# Shaping a minibinder for a Bradyrhizobium DUF3658 protein

The target is a DUF3658 domain-containing protein from Bradyrhizobium, or possibly one domain of it: MDRERAAELKKRLRNVGRALDRAVIATKGIDKVECDALLEHLTKACAIVYGKLFDIYDQHPELKPRPKPPRISSTLTWDEVSLSRSVSVTELDRIIFSVMERQWRKMMMIVGQAFVECTDIGLAINSETIAARIQALASAGHFESQGDLRYWGNSMIRLKD

The starting binder has 63 residues and three helices: MEIEKIIIRIIARTSEDLDDLLYGMGKFIKKYLEKLSKEEKDELFEEAFDTWQEVKDDDDDDD

The site on the target includes a largely nonpolar patch around Ala47, Tyr50 and Phe54, and another around Met108, Gly112 and Phe115. Charged side chains border both.

Every effect on binding described here comes from a calculation rather than an experiment, as does every structure. Each variant makes substitutions in the best binder so far, called the reference, and is compared with it.

## 1. p.Leu22His and p.Gln53Val

What happens when helix 2 gains a histidine and helix 3 a valine?

Prediction: Binding is weaker, and the variant cannot be placed reliably on the target. Binder Leu22 normally rests against target Gly112, whereas binder Gln53 only grazes target Arg71. A polar ring may be a poor cover for the surface that glycine leaves open, though the two substitutions are not tested separately.

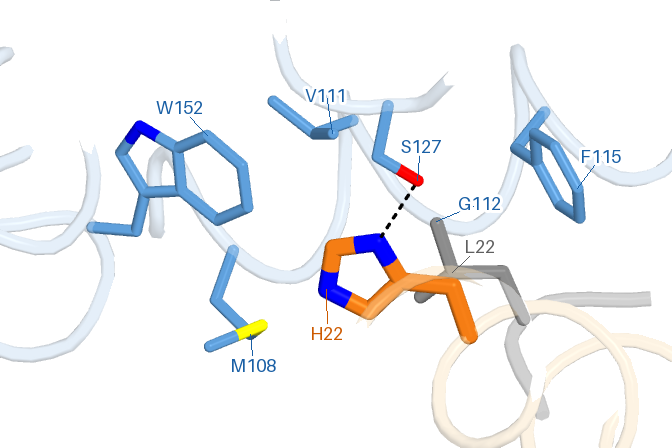
Binder p.Leu22His is shown near target Gly112, Phe115 and Trp152, with the old side chain gray, the new one orange and target residues blue. Dashes in these pictures mark polar contacts in a single prediction; the text counts only contacts that most of the models share.

## 2. p.Ile6Ala and p.Asp19Thr

How does the binder fare with less bulk in helix 1 and one less charge in helix 2?

Prediction: The pair is predicted to diminish binding, and no dependable complex emerges. In the reference, Ile6 touches target Ala47 and Phe54, while binder Asp19 hydrogen-bonds to the backbone and side chain of target Ser127. Losing either set of contacts could be responsible.

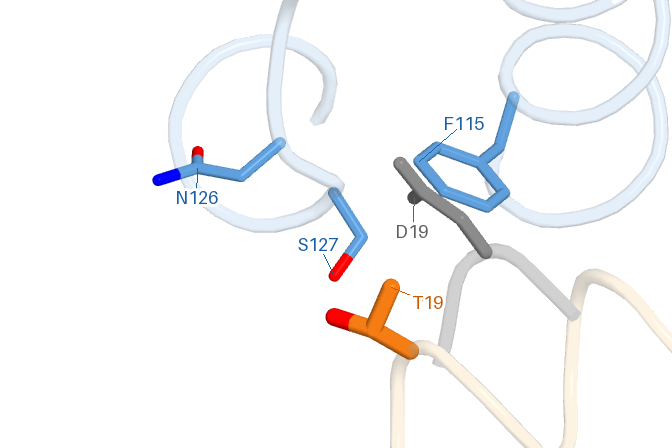
Binder p.Asp19Thr appears with target Phe115, Asn126 and Ser127.

## 3. p.Lys38Arg

Does it matter which positive residue occupies this helix 3 position?

Prediction: Binding is essentially unchanged. Like lysine, arginine forms a salt bridge with target Glu101 and sits near the positive target Arg105, so attraction and repulsion probably balance much as before. The reference stays.

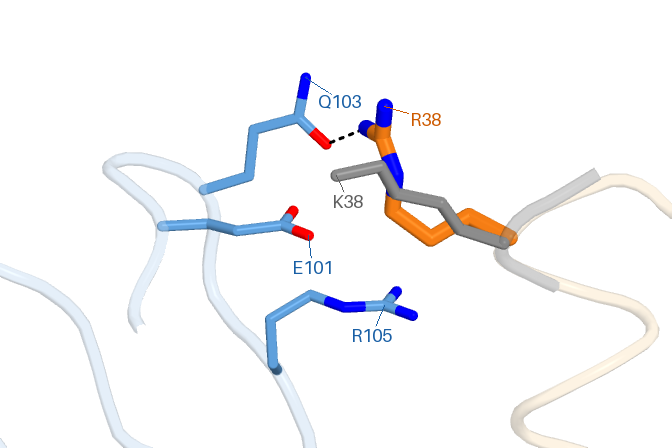
Binder p.Lys38Arg is drawn beside target Glu101, Gln103 and Arg105.

## 4. p.Lys41Leu, p.Glu46Tyr and p.Asp57Trp

What if three charges on helix 3 give way to bulky neutral groups?

Prediction: There is no clear predicted gain or loss. Binder Tyr46 trades a salt bridge to target Lys106 for a hydrogen bond and broader packing. Binder Trp57 lies against target Arg71 in place of another salt bridge, and binder position 41 remains peripheral. New packing may simply offset the lost charge pairs.

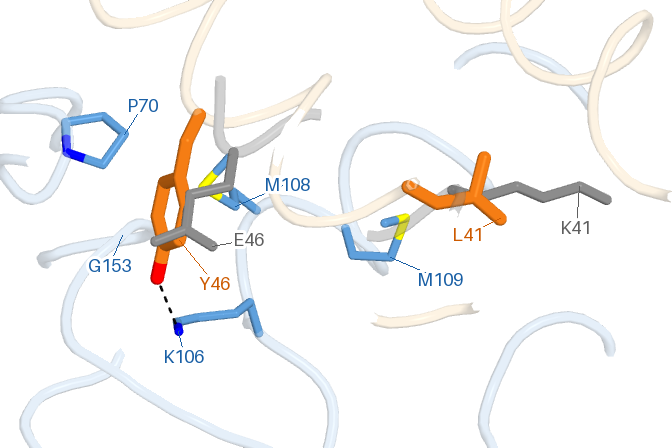
Binder p.Glu46Tyr and p.Lys41Leu appear with target Pro70, Lys106, Met108 and Met109.

## 5. p.Ile6Met and p.Arg9Thr

How does helix 1 respond to a flexible methionine and a short threonine?

Prediction: This variant is predicted to bind more tightly and becomes the reference. Binder Met6 keeps contact with target Phe54 but shifts from target Ala47 to Gly51. Binder Thr9 touches target Tyr50 as well as Phe54, suggesting that a compact residue suits these rings.

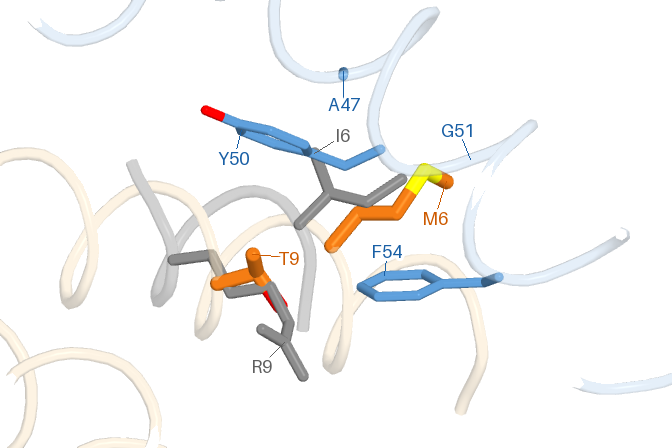
Binder p.Ile6Met and p.Arg9Thr face target Ala47, Tyr50, Gly51 and Phe54.

## 6. p.Arg13Glu and p.Asp62Ser

What follows from reversing a charge in helix 1 and removing one from the tail?

Prediction: Binding weakens, with no trustworthy bound arrangement. In the reference, Arg13 pairs with target Asp21, and binder Asp62 with target Arg18. The substitutions remove both charge pairings, and the new glutamate may also repel target Asp21.

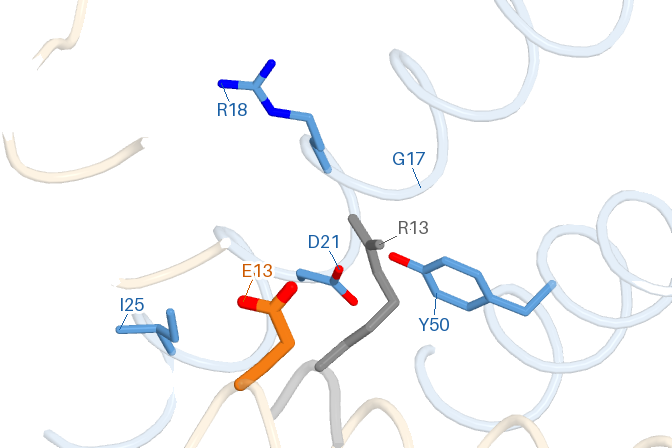
Binder p.Arg13Glu is shown with target Arg18, Asp21 and Tyr50.

## 7. p.Glu16Asp and p.Gly26Ser

What do a shorter loop acid and a serine in helix 2 do?

Prediction: The result is a predicted loss. Binder Asp16 gives up glutamate's contact with target Ile25. Binder Ser26 hydrogen-bonds to the backbone of target Gly112 and touches target Val116, but a new hydrogen bond need not repay the cost of taking a polar group out of water.

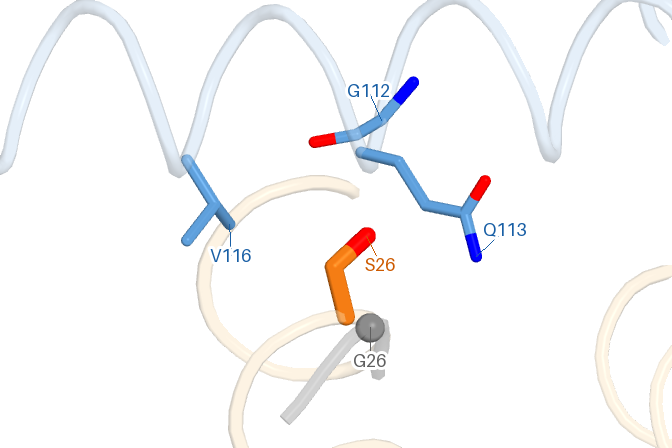
Binder p.Gly26Ser sits near target Gly112, Gln113 and Val116.

## 8. p.Met6Thr, p.Leu18Pro and p.Asp60Glu

How does one substitution in each helix play out?

Prediction: Binding is weaker, and the binder's placement becomes uncertain. The reference uses Met6 against target Phe54 and its Leu18 against target Trp152, while its Asp60 has no lasting partner. Threonine offers less nonpolar surface, and proline may distort the start of helix 2.

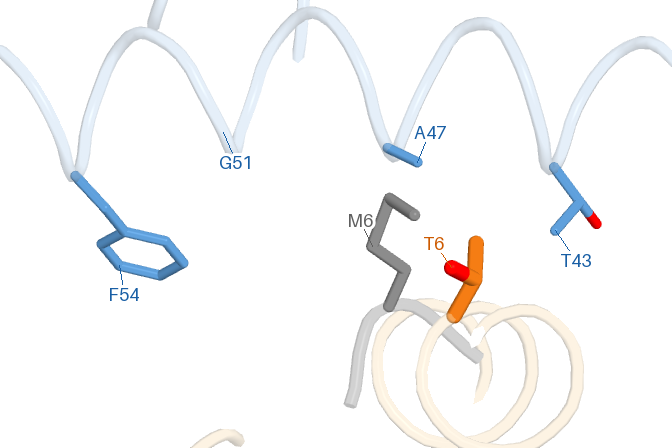
Binder p.Met6Thr appears with target Ala47, Gly51 and Phe54.

## 9. p.Met6Ile

What happens when binder position 6 returns to isoleucine?

Prediction: The reversal is predicted to boost binding and is carried forward. Binder Ile6 regains target Ala47 while keeping target Phe54, so its branched shape seems to fit better. The new reference differs from the start only by p.Arg9Thr, which therefore earns the credit for the gain in variant 5.

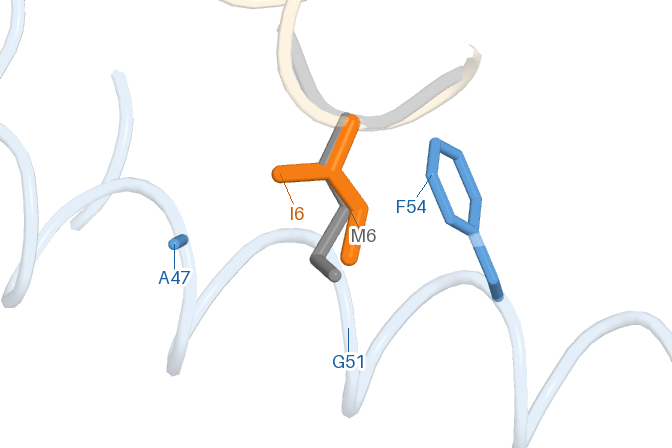
Binder p.Met6Ile is drawn against target Ala47, Gly51 and Phe54.

## 10. p.Thr14Val

What does exchanging a hydroxyl for a methyl do at the end of helix 1?

Prediction: This variant is predicted to bind more weakly. Valine still touches target Val24, but loses threonine's hydrogen bond to target Lys28 and its contact with target Asp21. Because the two side chains are similar in shape, the hydroxyl probably matters.

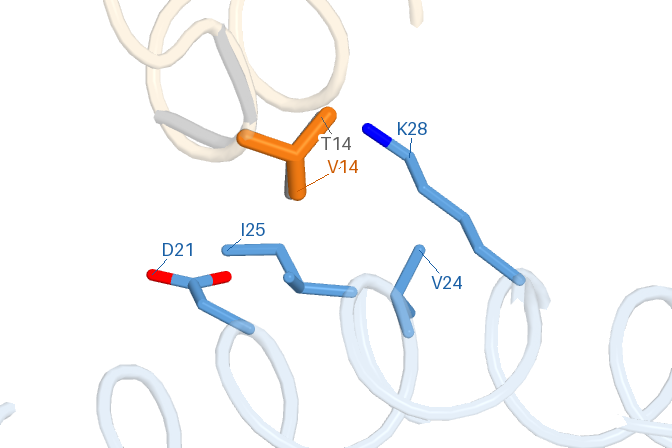
Binder p.Thr14Val lies near target Asp21, Val24 and Lys28.

## 11. p.Arg13Asn and p.Lys27Thr

What if positive residues in helices 1 and 2 become short and neutral?

Prediction: Together they diminish predicted binding. Binder Asn13 hydrogen-bonds to target Asp21 and Tyr50 but cannot form a salt bridge. Binder Thr27 touches target Val116, without lysine's bridge to target Asp120. Either substitution could account for the loss.

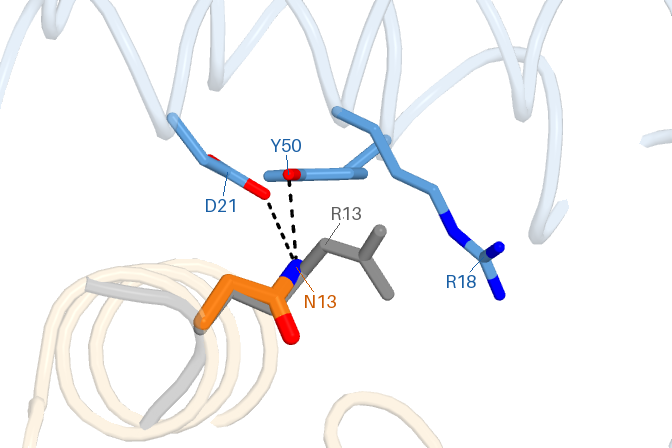
Binder p.Arg13Asn is shown beside target Arg18, Asp21 and Tyr50.

## 12. p.Lys38Ser and p.Glu46Asp

How does helix 3 fare with two shorter side chains?

Prediction: Binding holds about level, and the reference stays. Binder Ser38 replaces the salt bridge to target Glu101 with a hydrogen bond to target Gln103, which may compensate. Binder Asp46 preserves the pairing with target Lys106.

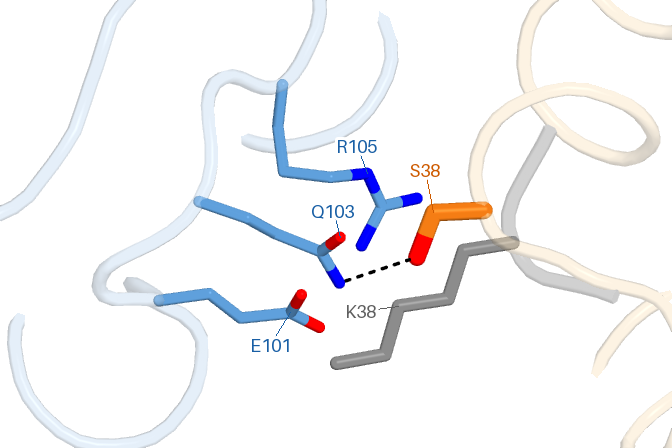
Binder p.Lys38Ser appears with target Glu101, Gln103 and Arg105.

## 13. p.Asp17Thr and p.Glu46Leu

What comes of replacing acids in the first loop and helix 3?

Prediction: Binding is stronger, and both substitutions enter the reference. Binder Leu46 gives up the salt bridge and nestles against target Lys106 and Gly153, plausibly using lysine's hydrocarbon stem. Binder position 17 has no persistent contact before or after, making leucine the likelier, though unproven, contributor.

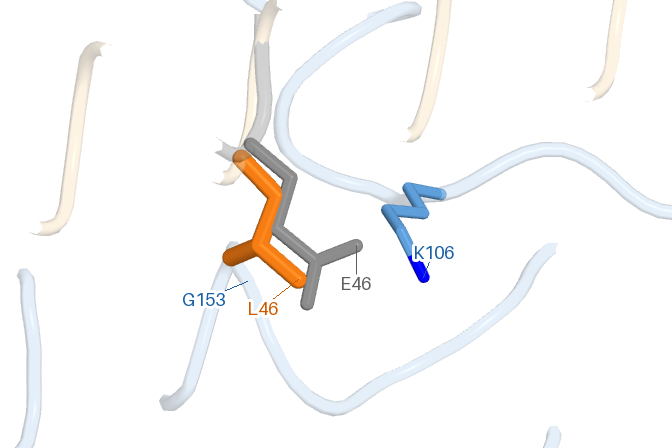
Binder p.Glu46Leu is drawn with target Lys106 and Gly153.

## 14. p.Glu2Lys, p.Arg13Gly and p.Phe28Tyr

How do a charge reversal and a glycine in helix 1 combine with a tyrosine in helix 2?

Prediction: The trio brings a predicted gain and is carried forward. Binder Lys2 forms a salt bridge with target Asp55. Binder Gly13 loses arginine's bonds to target Asp21 and Tyr50, but its backbone hydrogen-bonds to target Arg18, which also meets binder Val55 and Asp59. Removing the binder's arginine may make room for the target's. Binder Tyr28 makes no steady contact, and no single substitution can claim the gain.

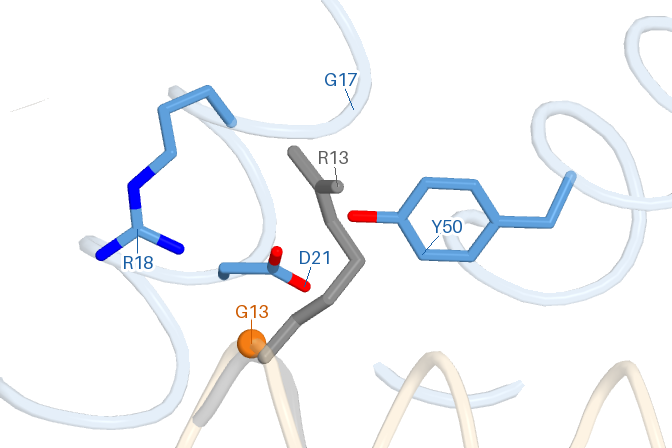
Binder p.Arg13Gly is shown with target Gly17, Arg18, Asp21 and Tyr50.

## 15. p.Ile10Thr and p.Lys38Gln

What happens with neutral polar residues at these positions in helices 1 and 3?

Prediction: Binding is far weaker. Binder Ile10 spans target Cys46, Ala47 and Tyr50, whereas threonine retains only the first. Binder Gln38 loses the bridge to target Glu101, but variant 12 tolerates that loss, so suspicion falls mainly on the reduced nonpolar packing.

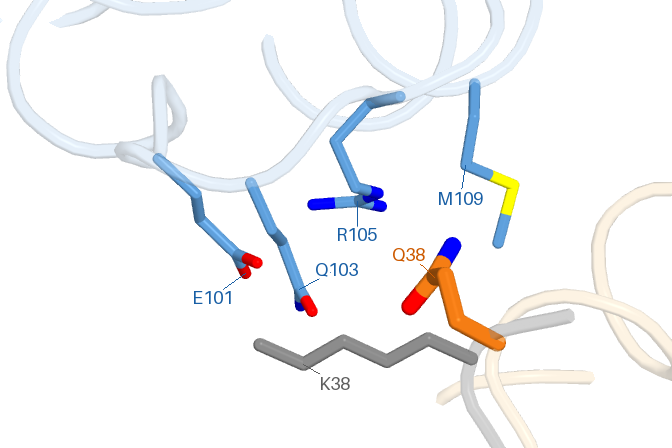
Binder p.Lys38Gln sits beside target Glu101, Gln103 and Arg105.

## 16. p.Lys38Leu and p.Lys41Arg

Does replacing two nearby lysines in helix 3 make a difference?

Prediction: Binding barely moves, so neither is kept. Binder Leu38 still contacts target Glu101, Gln103 and Arg105, shedding an attraction and a repulsion that may cancel. Binder Arg41 only brushes target Met109.

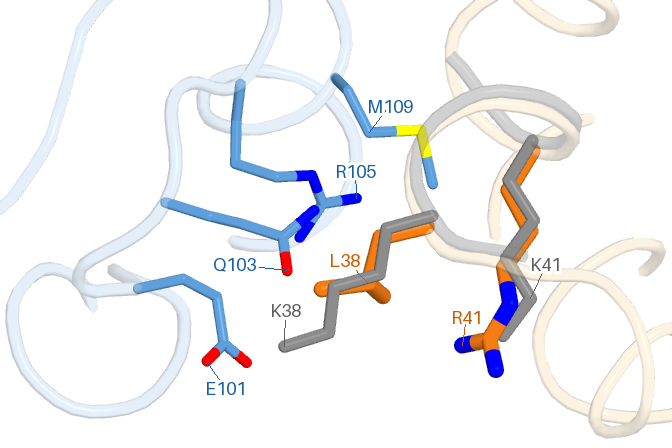
Binder p.Lys38Leu and p.Lys41Arg appear with target Glu101, Gln103, Arg105 and Met109.

## 17. p.Ile10Leu and p.Asp42Gln

What if a side-chain branch moves in helix 1 and an acid becomes an amide in helix 3?

Prediction: The pair is predicted to diminish binding. Binder Leu10 exchanges target Ala47 for Thr43. Binder Gln42 keeps a hydrogen bond to the backbone of target Lys106 but loses the salt bridge to target Arg105. Shape, charge or both may be responsible.

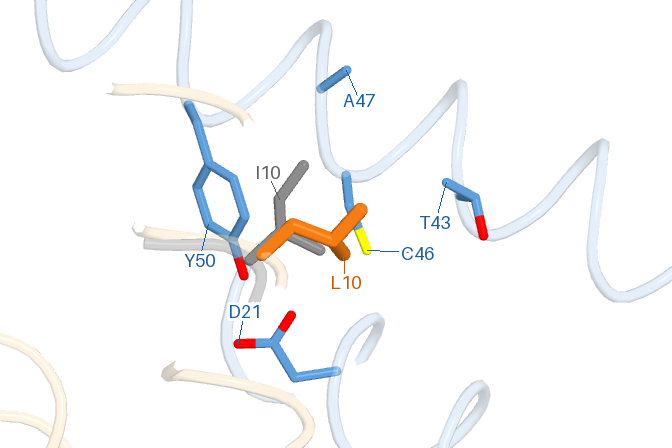
Binder p.Ile10Leu faces target Thr43, Cys46, Ala47 and Tyr50.

## 18. p.Glu43Asp and p.Leu46Met

How does helix 3 take a shorter acid and a more flexible nonpolar residue?

Prediction: Binding is much the same. Binder Asp43 falls short of glutamate's salt bridge to target Lys106. Binder Met46 reproduces leucine's contacts with target Lys106 and Gly153, suggesting that either side chain can serve.

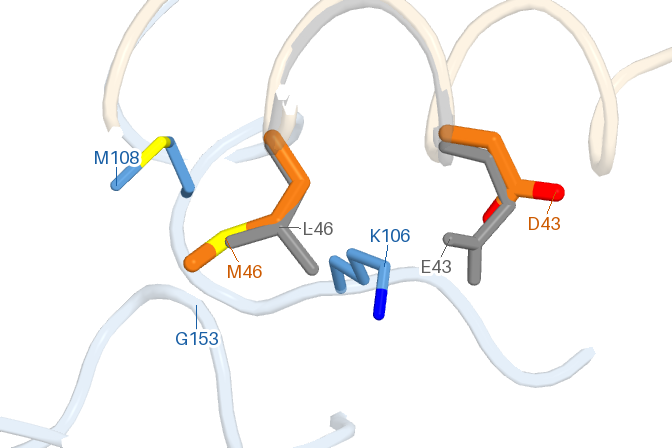
Binder p.Leu46Met and p.Glu43Asp are drawn with target Lys106, Met108 and Gly153.

## 19. p.Glu16Met and p.Glu54Asp

What follows when a loop glutamate turns nonpolar and one in helix 3 shortens?

Prediction: No appreciable change is expected. Binder Met16 maintains contact with target Ile25, hinting that reach matters more than charge there. Binder Asp54 switches salt-bridge partners from target Arg14 to Lys68.

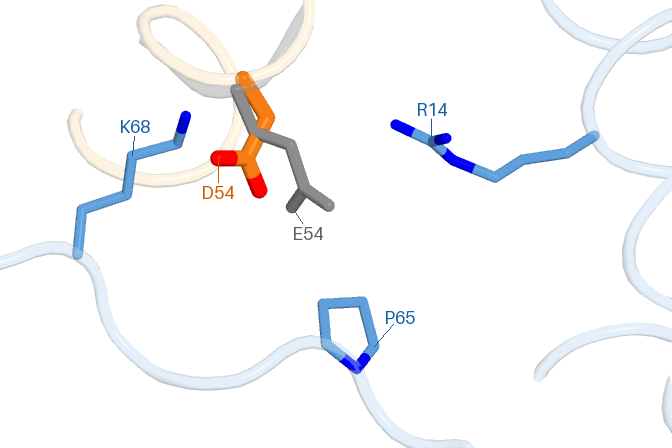
Binder p.Glu54Asp is shown near target Arg14, Pro65 and Lys68.

## What this target wants from a binder

The best design is variant 14, which is predicted to bind far more tightly than the start: MKIEKIIITIIAGTSETLDDLLYGMGKYIKKYLEKLSKEEKDELFLEAFDTWQEVKDDDDDDD

It carries p.Glu2Lys, p.Arg9Thr, p.Arg13Gly, p.Asp17Thr, p.Phe28Tyr and p.Glu46Leu, and its interface is modelled with confidence.

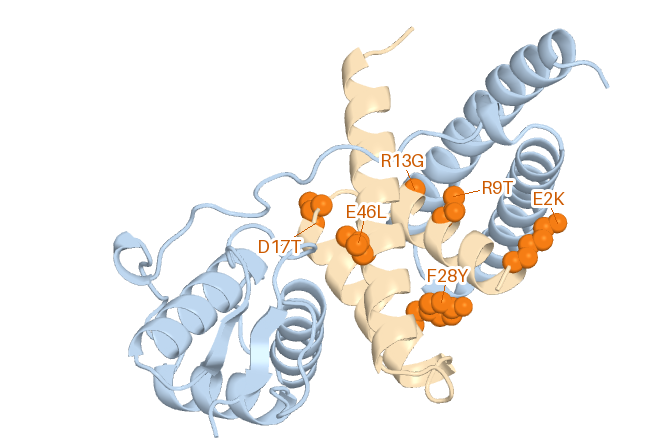
The final complex shows the target in pale blue and the binder in pale orange, with side chains that differ from the start as orange spheres.

On binder helix 1, the predictions favor isoleucines at positions 6 and 10 against the target's Ala47 and Tyr50 patch, a compact threonine at 9 and a hydroxyl at 14. Binder Lys2 and Gly13 are favored as part of a group.

On helix 2, the favored designs keep binder Leu18 and Leu22 for nonpolar packing, Asp19 for hydrogen bonds and Lys27 opposite target Asp120, although all are tested only in combination. On helix 3, they keep an acid at 42 and take leucine or methionine at 46, while position 38 accepts several chemistries. Binder Tyr23, Phe45 and Phe49 add aromatic packing but are never varied.

The predictions argue against putting small or polar residues at the nonpolar anchors, proline at binder position 18, or an acid at binder position 13 facing target Asp21. Several outlying salt bridges appear exchangeable, so the nonpolar contacts are the ones to protect first.